The starting design was a 63-residue minibinder, modelled with its second and third helices lying against a mostly helical face of a bacterial HEAT repeat domain-containing protein.

Target: MPSTDPTLKQALLDCDPTSAADLSDVYKQFSGNKHFTHQLVTWLADKSLQRGASWLLKKHLEADTSIPLREVNRLYDVLPQLEHWETKLHVLQCLPMLSISSEQKKTVEAFLRTCLVAPNKFVRAWAYSGFYTLATQHAEYQKTVEQYLEMALRDEAPSVKARIRQILKTAKPFEKQ

Starting binder: MIEKFISILYSLYRKARKRGNPNTPEIKELVRVFIKIASKLDDPDDIYHLFKRVVRIIKILTK

Backbone model:
């Protein structure tokens, strides 16, 4: 049977997942599709598709598109399957735009802890931002996260320290009860 | 050496477990993460920096 219109999956397989221009074209073509978000979250579990899927998901969230809570929970369920540093970075950059339920907080914490020790300094920088996000939503993490930020200001790479200083400059002190 | 670093990290884990630290599962997972990442690194300086980051986090978790 002859091929029909290209699918989102085939477009992701065909594009260079490190090319913002390629991925922007895919986004323009497919972001209006009914199952767009569901498919992206499904493909985060796939090593070959996850870099492009995570880029598109980040782009979608930055366009002020809400994501159904069920899809957010599916995203958190696949965190252990993220393999590429680009995928981890994109997902970390999504976290400030997402809620973290009490059911998923330990899963998110474990992912963030893995990212805190990553060799890639951009992943580490955004892992600190992710922990800050977690602590604003779940107060039991606040003391530990303050200790992580203090440690990082002492011991991290200059670009990571700079991100942490930006967090502290724009953030309110954690709320007291 | 990676083996020496692993031995030190397991010592920290076992100490936390013996004391009943509530973060013992997280510390064990950090040791596993160290092993996984270190096996992919070629530069001894990168392995040492990874080790230092893991130790610092474990010490916070054991406070």
């Amino acid at each position: 049977m002859p091929s029909t219109d290209p699918t989102l999956k085939q477009a992701l397989l065909d594009c260079d997942p490190t090319s913002a221009a390629d991925l922007s074209d895919v986004y323009k073509q497919f972001s209006g599709n009914k199952h767009f978000t569901h498919q992206l979250v499904t493909w985060l579990a796939d090593k070959s598709l996850q870099r492009g899927a995570s880029w598109l998901l980040k782009k979608h969230l930055e366009a002020d598109t809400s994501i159904p809570l069920r899809e957010v929970n599916r995203l958190y369920d696949v965190l252990p399957q993220l393999e590429h540093w680009e995928t981890k970075l994109h997902v970390l950059q999504c976290l400030p735009m997402l809620s973290i339920s009490s059911e998923q907080k330990k899963t998110v914490e474990a992912f963030l802890r893995t990212c805190l020790v990553a060799p890639n300094k951009f992943v580490r920088a955004w892992a600190y931002s992710g922990f800050y996000t977690l602590a604003t939503q779940h107060a039991e993490y606040q003391k530990t996260v303050e200790q992580y930020l203090e440690m990082a200001l002492r011991d991290e790479a200059p670009s990571v320290k700079a991100r942490i200083r930006q967090i502290l400059k724009t953030a309110k002190p954690f709320e007291k009860q | 050496m990676i083996e020496k670093f692993i031995s030190i990290l397991y010592s920290l884990y076992r100490k936390a477990r013996k004391r009943g630290n509530p973060n013992t599962p997280e510390i064990k997972e950090l040791v596993r993460v160290f092993i996984k990442i270190a096996s992919k690194l070629d530069d001894p300086d990168d392995i040492y920096h990874l080790f230092k980051r893991v130790v610092r986090i474990i010490k916070i978790l054991t406070k």

Residues numbered above 100 belong to the target, and the rest to the binder. Along helix 2, E26 and L30 rested on target R113, V33 on T114 and I37 on P119, which also met loop residue L41. From helix 3, L50, R53 and V54 gathered around target V117, while I57 and I60 covered a patch around Y148 and M151, and R56 formed a salt bridge with D155. Like charges faced each other where E26 neared E109 and R53 neared R124.

All structures and effects on binding described here were computed, not measured. Each variant was built on the incumbent, the best design so far, and its mutations were kept only if it took over.

The L30→A variant's predicted affinity for the target decreased sharply. Leucine had lain against target R113, and with alanine the binder could not be placed reliably. An arginine's hydrocarbon stem offers a packing surface, which a methyl group was probably too short to cover.

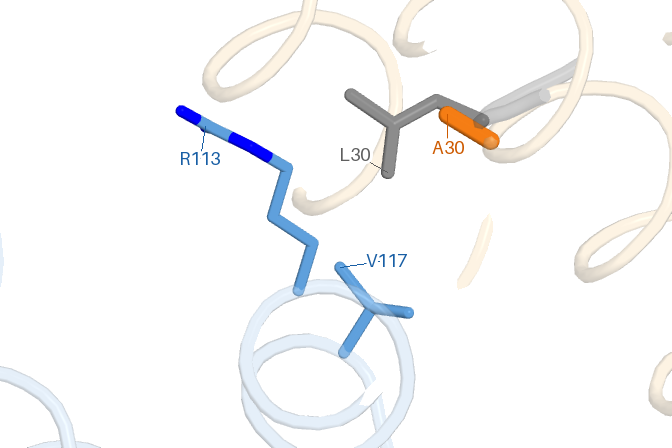
Binder mutation L30→A near target R113 and V117, with the old side chain gray, the new one orange and target residues blue. The close-ups each come from a single predicted structure, whose polar contacts are dashed; the text goes by what most predictions agree on, which may be fewer bonds.

Consider E26→I, L30→I, R53→M and V54→L. Relative to the incumbent, predicted affinity was greatly lowered. The original residues had met target R113, V117 and R124, whereas the variant had no dependable binding position. Extra hydrophobicity was apparently not enough, though no single mutation could be blamed.

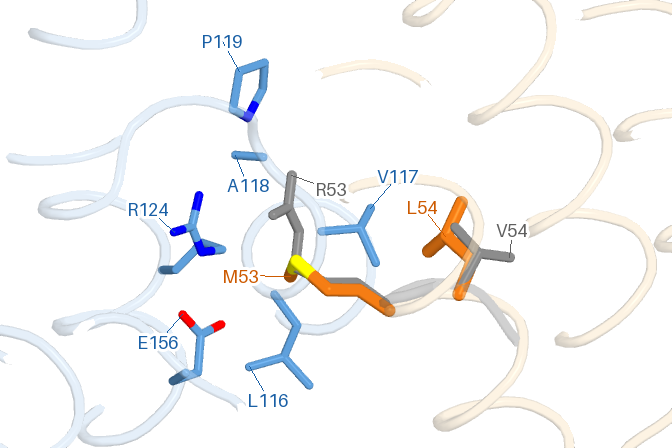
R53→M and V54→L near target V117 and R124, with the variant laid onto the earlier design's pose.

According to the structural model, E26→K, E29→D, R56→G and I60→V together increased binding. K26 replaced a like-charge pairing with a salt bridge to target E109, despite lying near R113. D29 bridged to R113, where E29 had made no steady contact. On helix 3, G56 gave up the D155 bridge, and V60 kept Q147 and Y148 but lost M151. Better charge matching on helix 2 may have outweighed those losses, although the contributions were not separated. This variant became the incumbent.

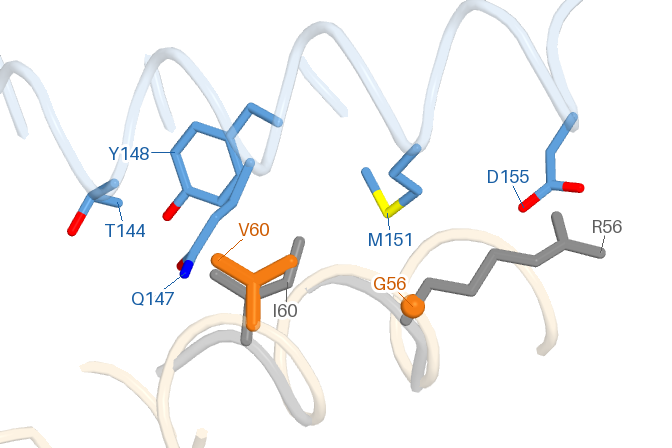
I60→V and R56→G beside target Q147, Y148, M151 and D155.

Per the model, I37→Q probably left recognition of the target intact. Isoleucine had sat against target V117 and P119. Glutamine only grazed that area, but binder R53 gained a hydrogen bond to the V117 backbone, perhaps offsetting the lost packing. The incumbent kept I37.

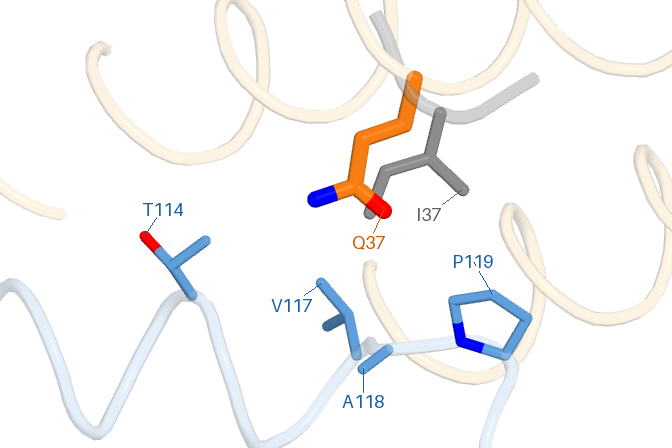
I37→Q beside target T114, V117, A118 and P119.

In the computation, D29→Y, L41→R, R53→Q and V54→I appeared to compromise binding severely. The replaced residues had supplied the salt bridge to target R113 and packing against P119, R124 and V117. No convincing complex emerged, leaving the costliest mutation unidentified.

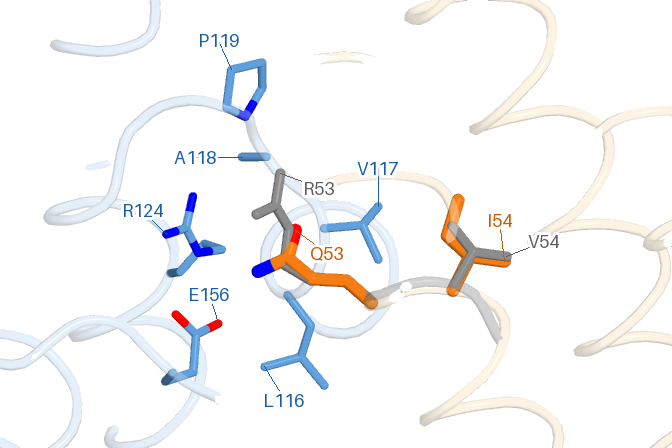
R53→Q and V54→I near target V117, P119 and R124, superimposed on the earlier design's pose.

The V33→P variant's predicted affinity decreased. Valine had nestled against target T114, while proline only brushed T114 and V117, and binder D29 lost its bridge to R113. Proline lacks the backbone hydrogen that helps hold a helix together, so it may have distorted this stretch of helix 2.

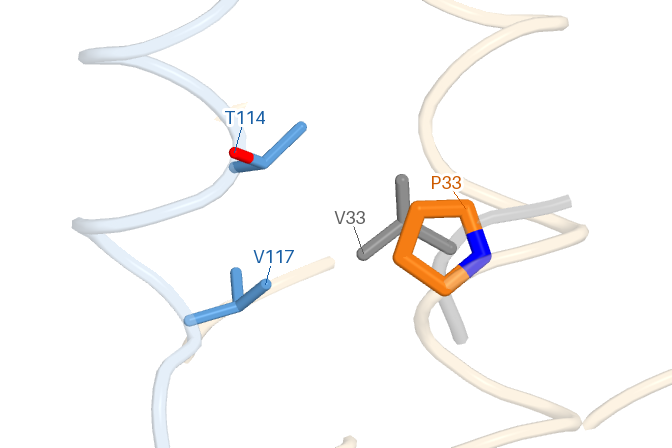
V33→P beside target T114 and V117.

Consider I37→Y, R53→S, L61→A and K63→M. Expected affinity fell far below the incumbent's, and the binder's placement became uncertain. L61 and K63 had only skimmed the target, whereas I37 had engaged V117 and P119, and R53 had lain along R124. That made the mutations at 37 and 53 the likelier causes, though neither was isolated.

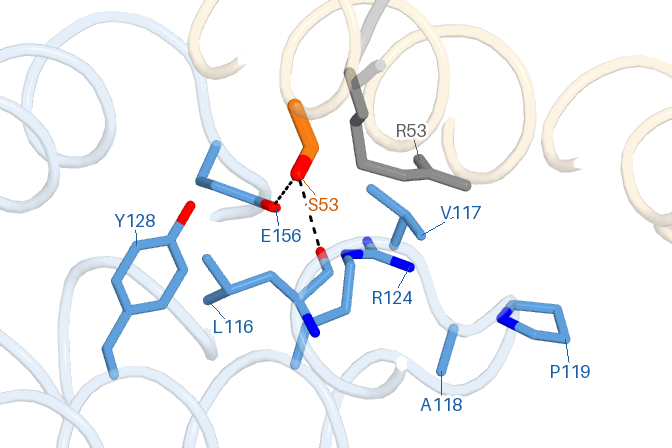
R53→S with target V117, R124, Y128 and E156.

According to the structural model, I57→Y greatly decreased binding. Isoleucine had contacted target L116 and Y148. Tyrosine kept both, reached V117 and M151, and formed hydrogen bonds to Y128 and the L116 backbone. These richer contacts did not explain the result, though the bulky ring may have made helix 3 sit less well.

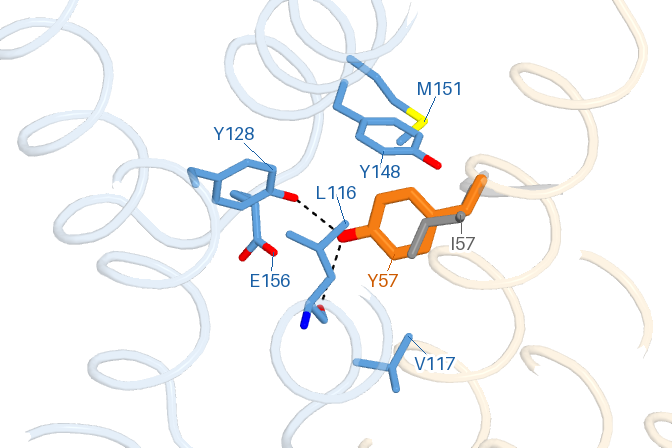
I57→Y among target L116, Y128, Y148 and M151.

Per the model, L30→R probably impaired recognition severely. In place of leucine's contact with target R113, there was no trustworthy bound arrangement. Repulsion between the arginines was plausible, but alanine had also fared badly, suggesting that the loss of leucine's nonpolar fit mattered in itself.

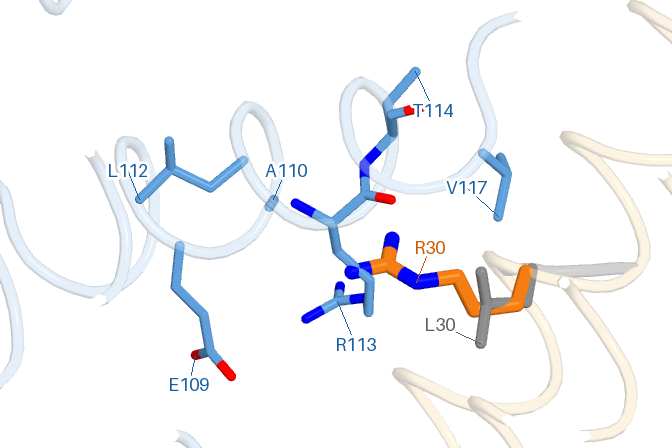
L30→R near target E109, R113 and V117, overlaid on the earlier design's pose.

In the computation, R53→K appeared to compromise binding. Both side chains lay against target R124 with the same charge mismatch, so the contacts offered no explanation. Positive charge alone seemed unable to substitute for arginine's longer reach and flat guanidinium group.

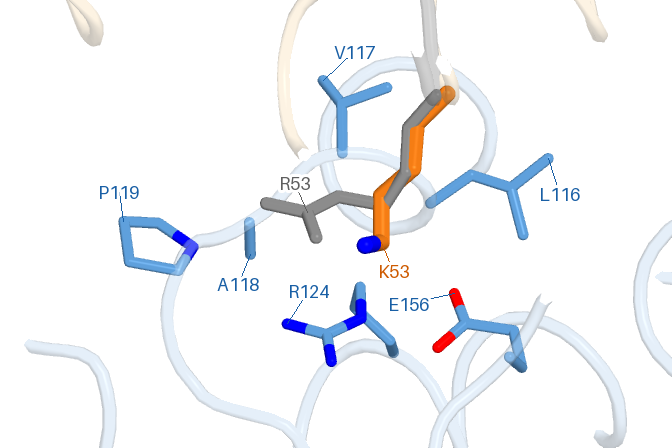
R53→K near target V117, R124 and E156.

For the variant with L30→Q, R53→K, V60→G and L61→K, predicted affinity decreased steeply. No reliable docking remained where L30 had met target R113 and V60 had met Q147 and Y148. R53→K had already been unfavorable alone, as had other replacements of L30, so several penalties may have combined.

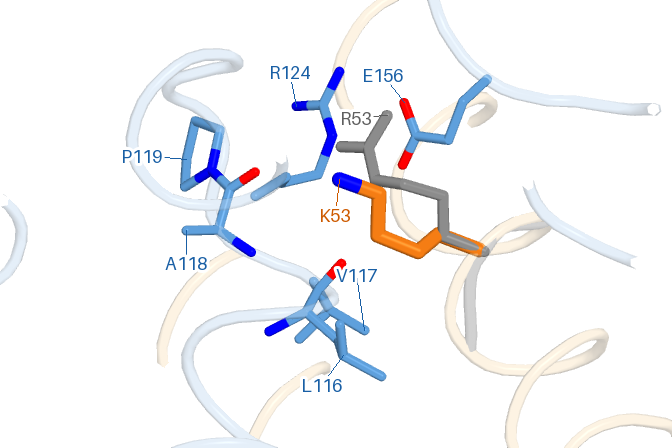
R53→K near target V117 and R124, with the variant placed on the earlier design's pose.

Consider V33→I, L50→A, K52→Q and G56→R. Modelled affinity was neither clearly raised nor lowered. I33 added target R113 to its T114 contact, R56 restored the D155 bridge, and R56, I57 and V60 all reached M151. Meanwhile, A50 lost hold of V117, and position 52 stayed off the interface. Gains and losses may have cancelled, and the incumbent stood.

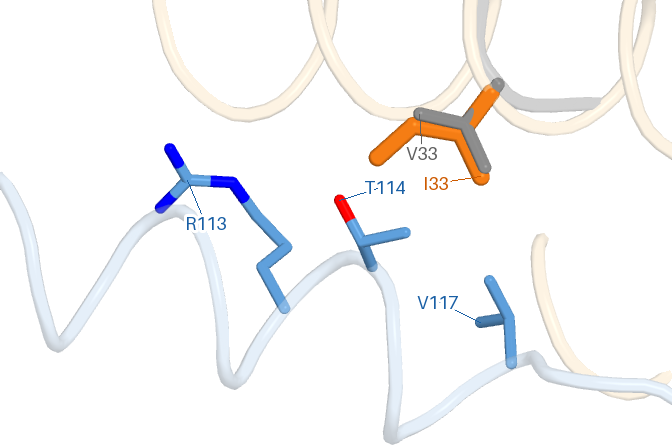
V33→I beside target R113, T114 and V117.

According to the structural model, I57→V increased binding. The smaller residue kept target Y148 and let go of L116, while binder R53 gained hydrogen bonds to the backbones of V117 and A118. Trimming the side chain may have let helix 3 settle into a better position, a reading consistent with tyrosine's poor showing here. This variant became the incumbent.

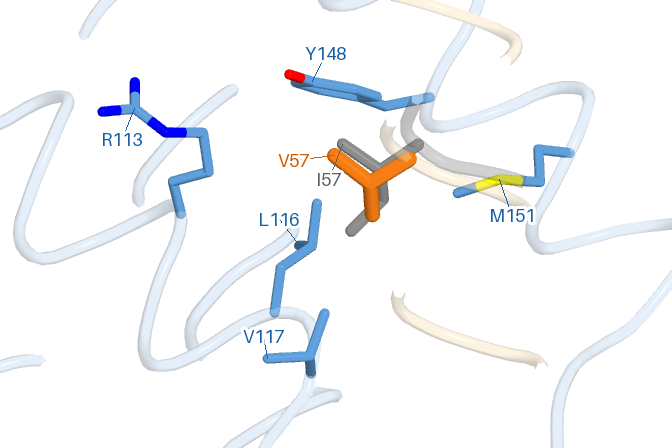
I57→V among target L116, V117, Y148 and M151.

Per the model, R53→A probably impaired recognition drastically. Arginine had hydrogen-bonded to the target backbone and leaned on V117 and R124. Alanine's side chain could not donate such bonds, and no credible complex was found. Together with the lysine result, this suggested that R53 was an anchor despite the positive charge nearby.

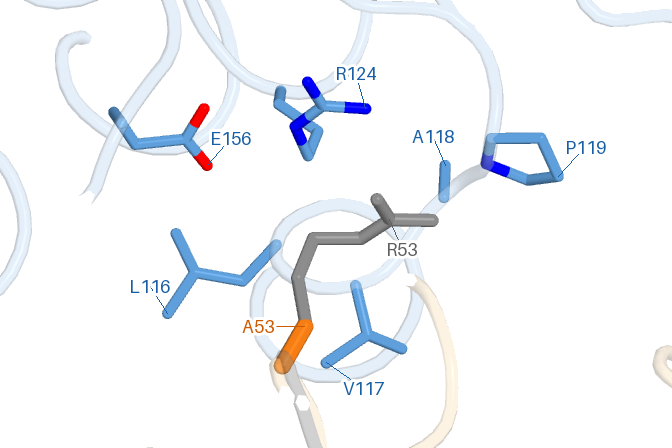
R53→A near target V117, A118 and R124, superimposed on the earlier design's pose.

In the computation, K26→E, L30→F, V33→I and L61→F appeared to weaken binding greatly. E26 lost the bridge to target E109, and binder L41 came off P119. F30 contacted R113 and V117, I33 stayed on T114, and F61 only grazed Y148. Charge reversal and added bulk at position 30 were both plausible causes.

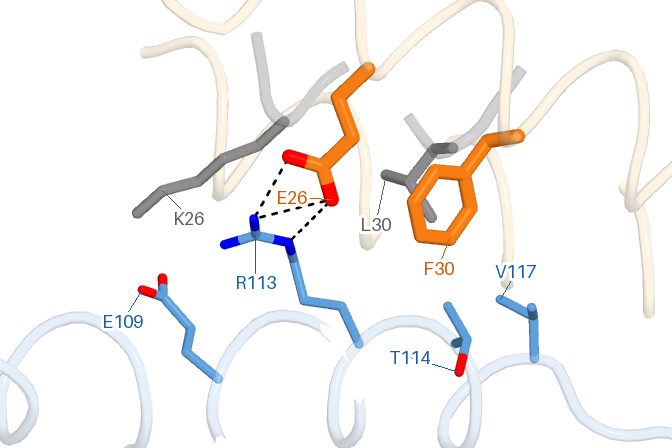
L30→F and K26→E beside target E109, R113, T114 and V117.

With K18→R, K26→Q, H49→K and G56→R, predicted affinity was roughly maintained. Positions 18 and 49 made no lasting target contact before or after. Q26 kept R113 but lost the E109 bridge, while R56 bridged to D155 and, along with V60, reached M151. One salt bridge may have compensated for the other. The mutations were not carried forward.

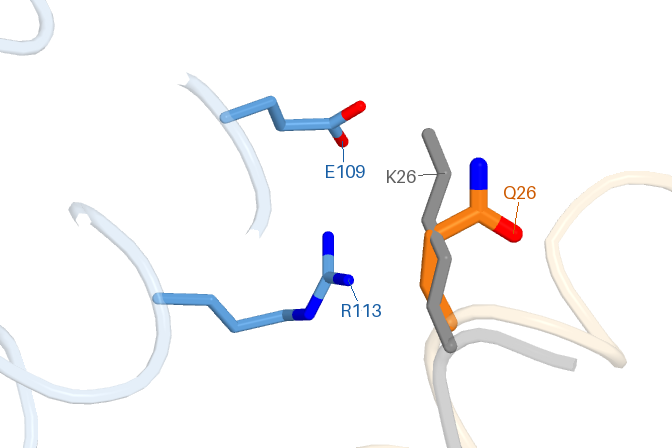
K26→Q beside target E109 and R113.

Consider L50→Y. Relative to the incumbent, expected affinity was lowered. Tyrosine rested on target V117 as leucine had, and binder L30 and V57 gained contact with it too. The contacts did not account for the decline, though the larger, more polar ring may have fitted less comfortably.

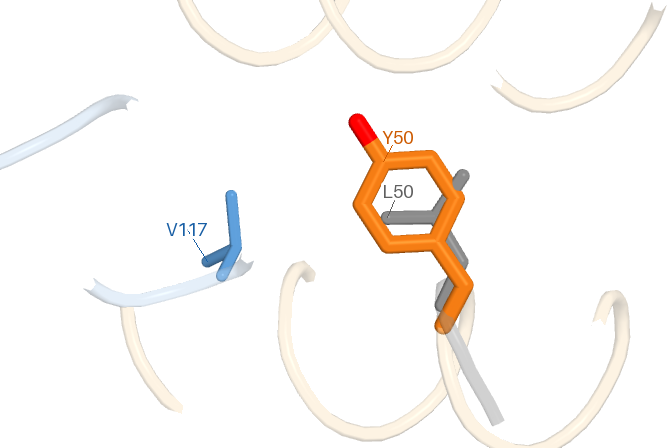
L50→Y beside target V117.

According to the structural model, K26→E, L30→N, V33→L and L41→M greatly decreased binding. The bridges to target E109 and R113 disappeared, N30 made only glancing contact with R113 and V117, and binder R53 lost its hydrogen bond to A118. M41 held on to P119, and L33, V57 and L61 gained packing, but this apparently could not replace the missing interactions.

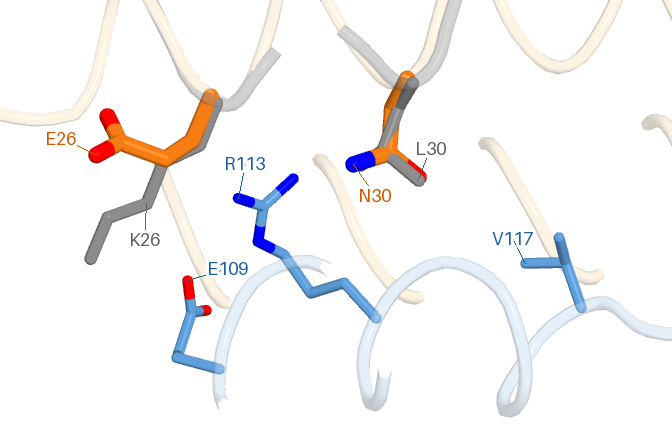
K26→E and L30→N beside target E109, R113 and V117.

The best design overall carried E26→K, E29→D, R56→G, I57→V and I60→V. It was predicted to bind far better than the start, with a confidently modelled interface.

Final binder: MIEKFISILYSLYRKARKRGNPNTPKIKDLVRVFIKIASKLDDPDDIYHLFKRVVGVIKVLTK

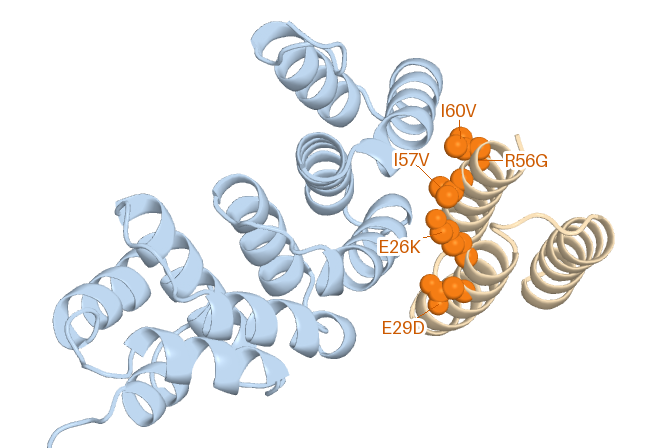
The whole final complex, with the target pale blue, the binder pale orange and side chains that differ from the start as orange spheres.

Against this target, the predictions favored leucine at binder position 30, lying on R113, and arginine at 53, hydrogen-bonding to the backbone of V117 and A118. Every variant that replaced either fared worse. Around them, they favored moderate aliphatic side chains: V33 on T114, I37 and L41 on P119, L50 and V54 on V117, and compact valines at 57 and 60 against Y148. Of those valines, only V57 was shown to help on its own.

The favored charge pattern put K26 opposite target E109 and D29 opposite R113, though its support came from combined mutations. Glutamine was tolerated at 37, and designs with an R56 bridge to D155 held level even without K26 or L50. The predictions argued against proline at 33, tyrosine at 50 or 57 and, less certainly, a negative charge at 26. Overall, they favored matched charges and side chains of the right size over simply adding contacts.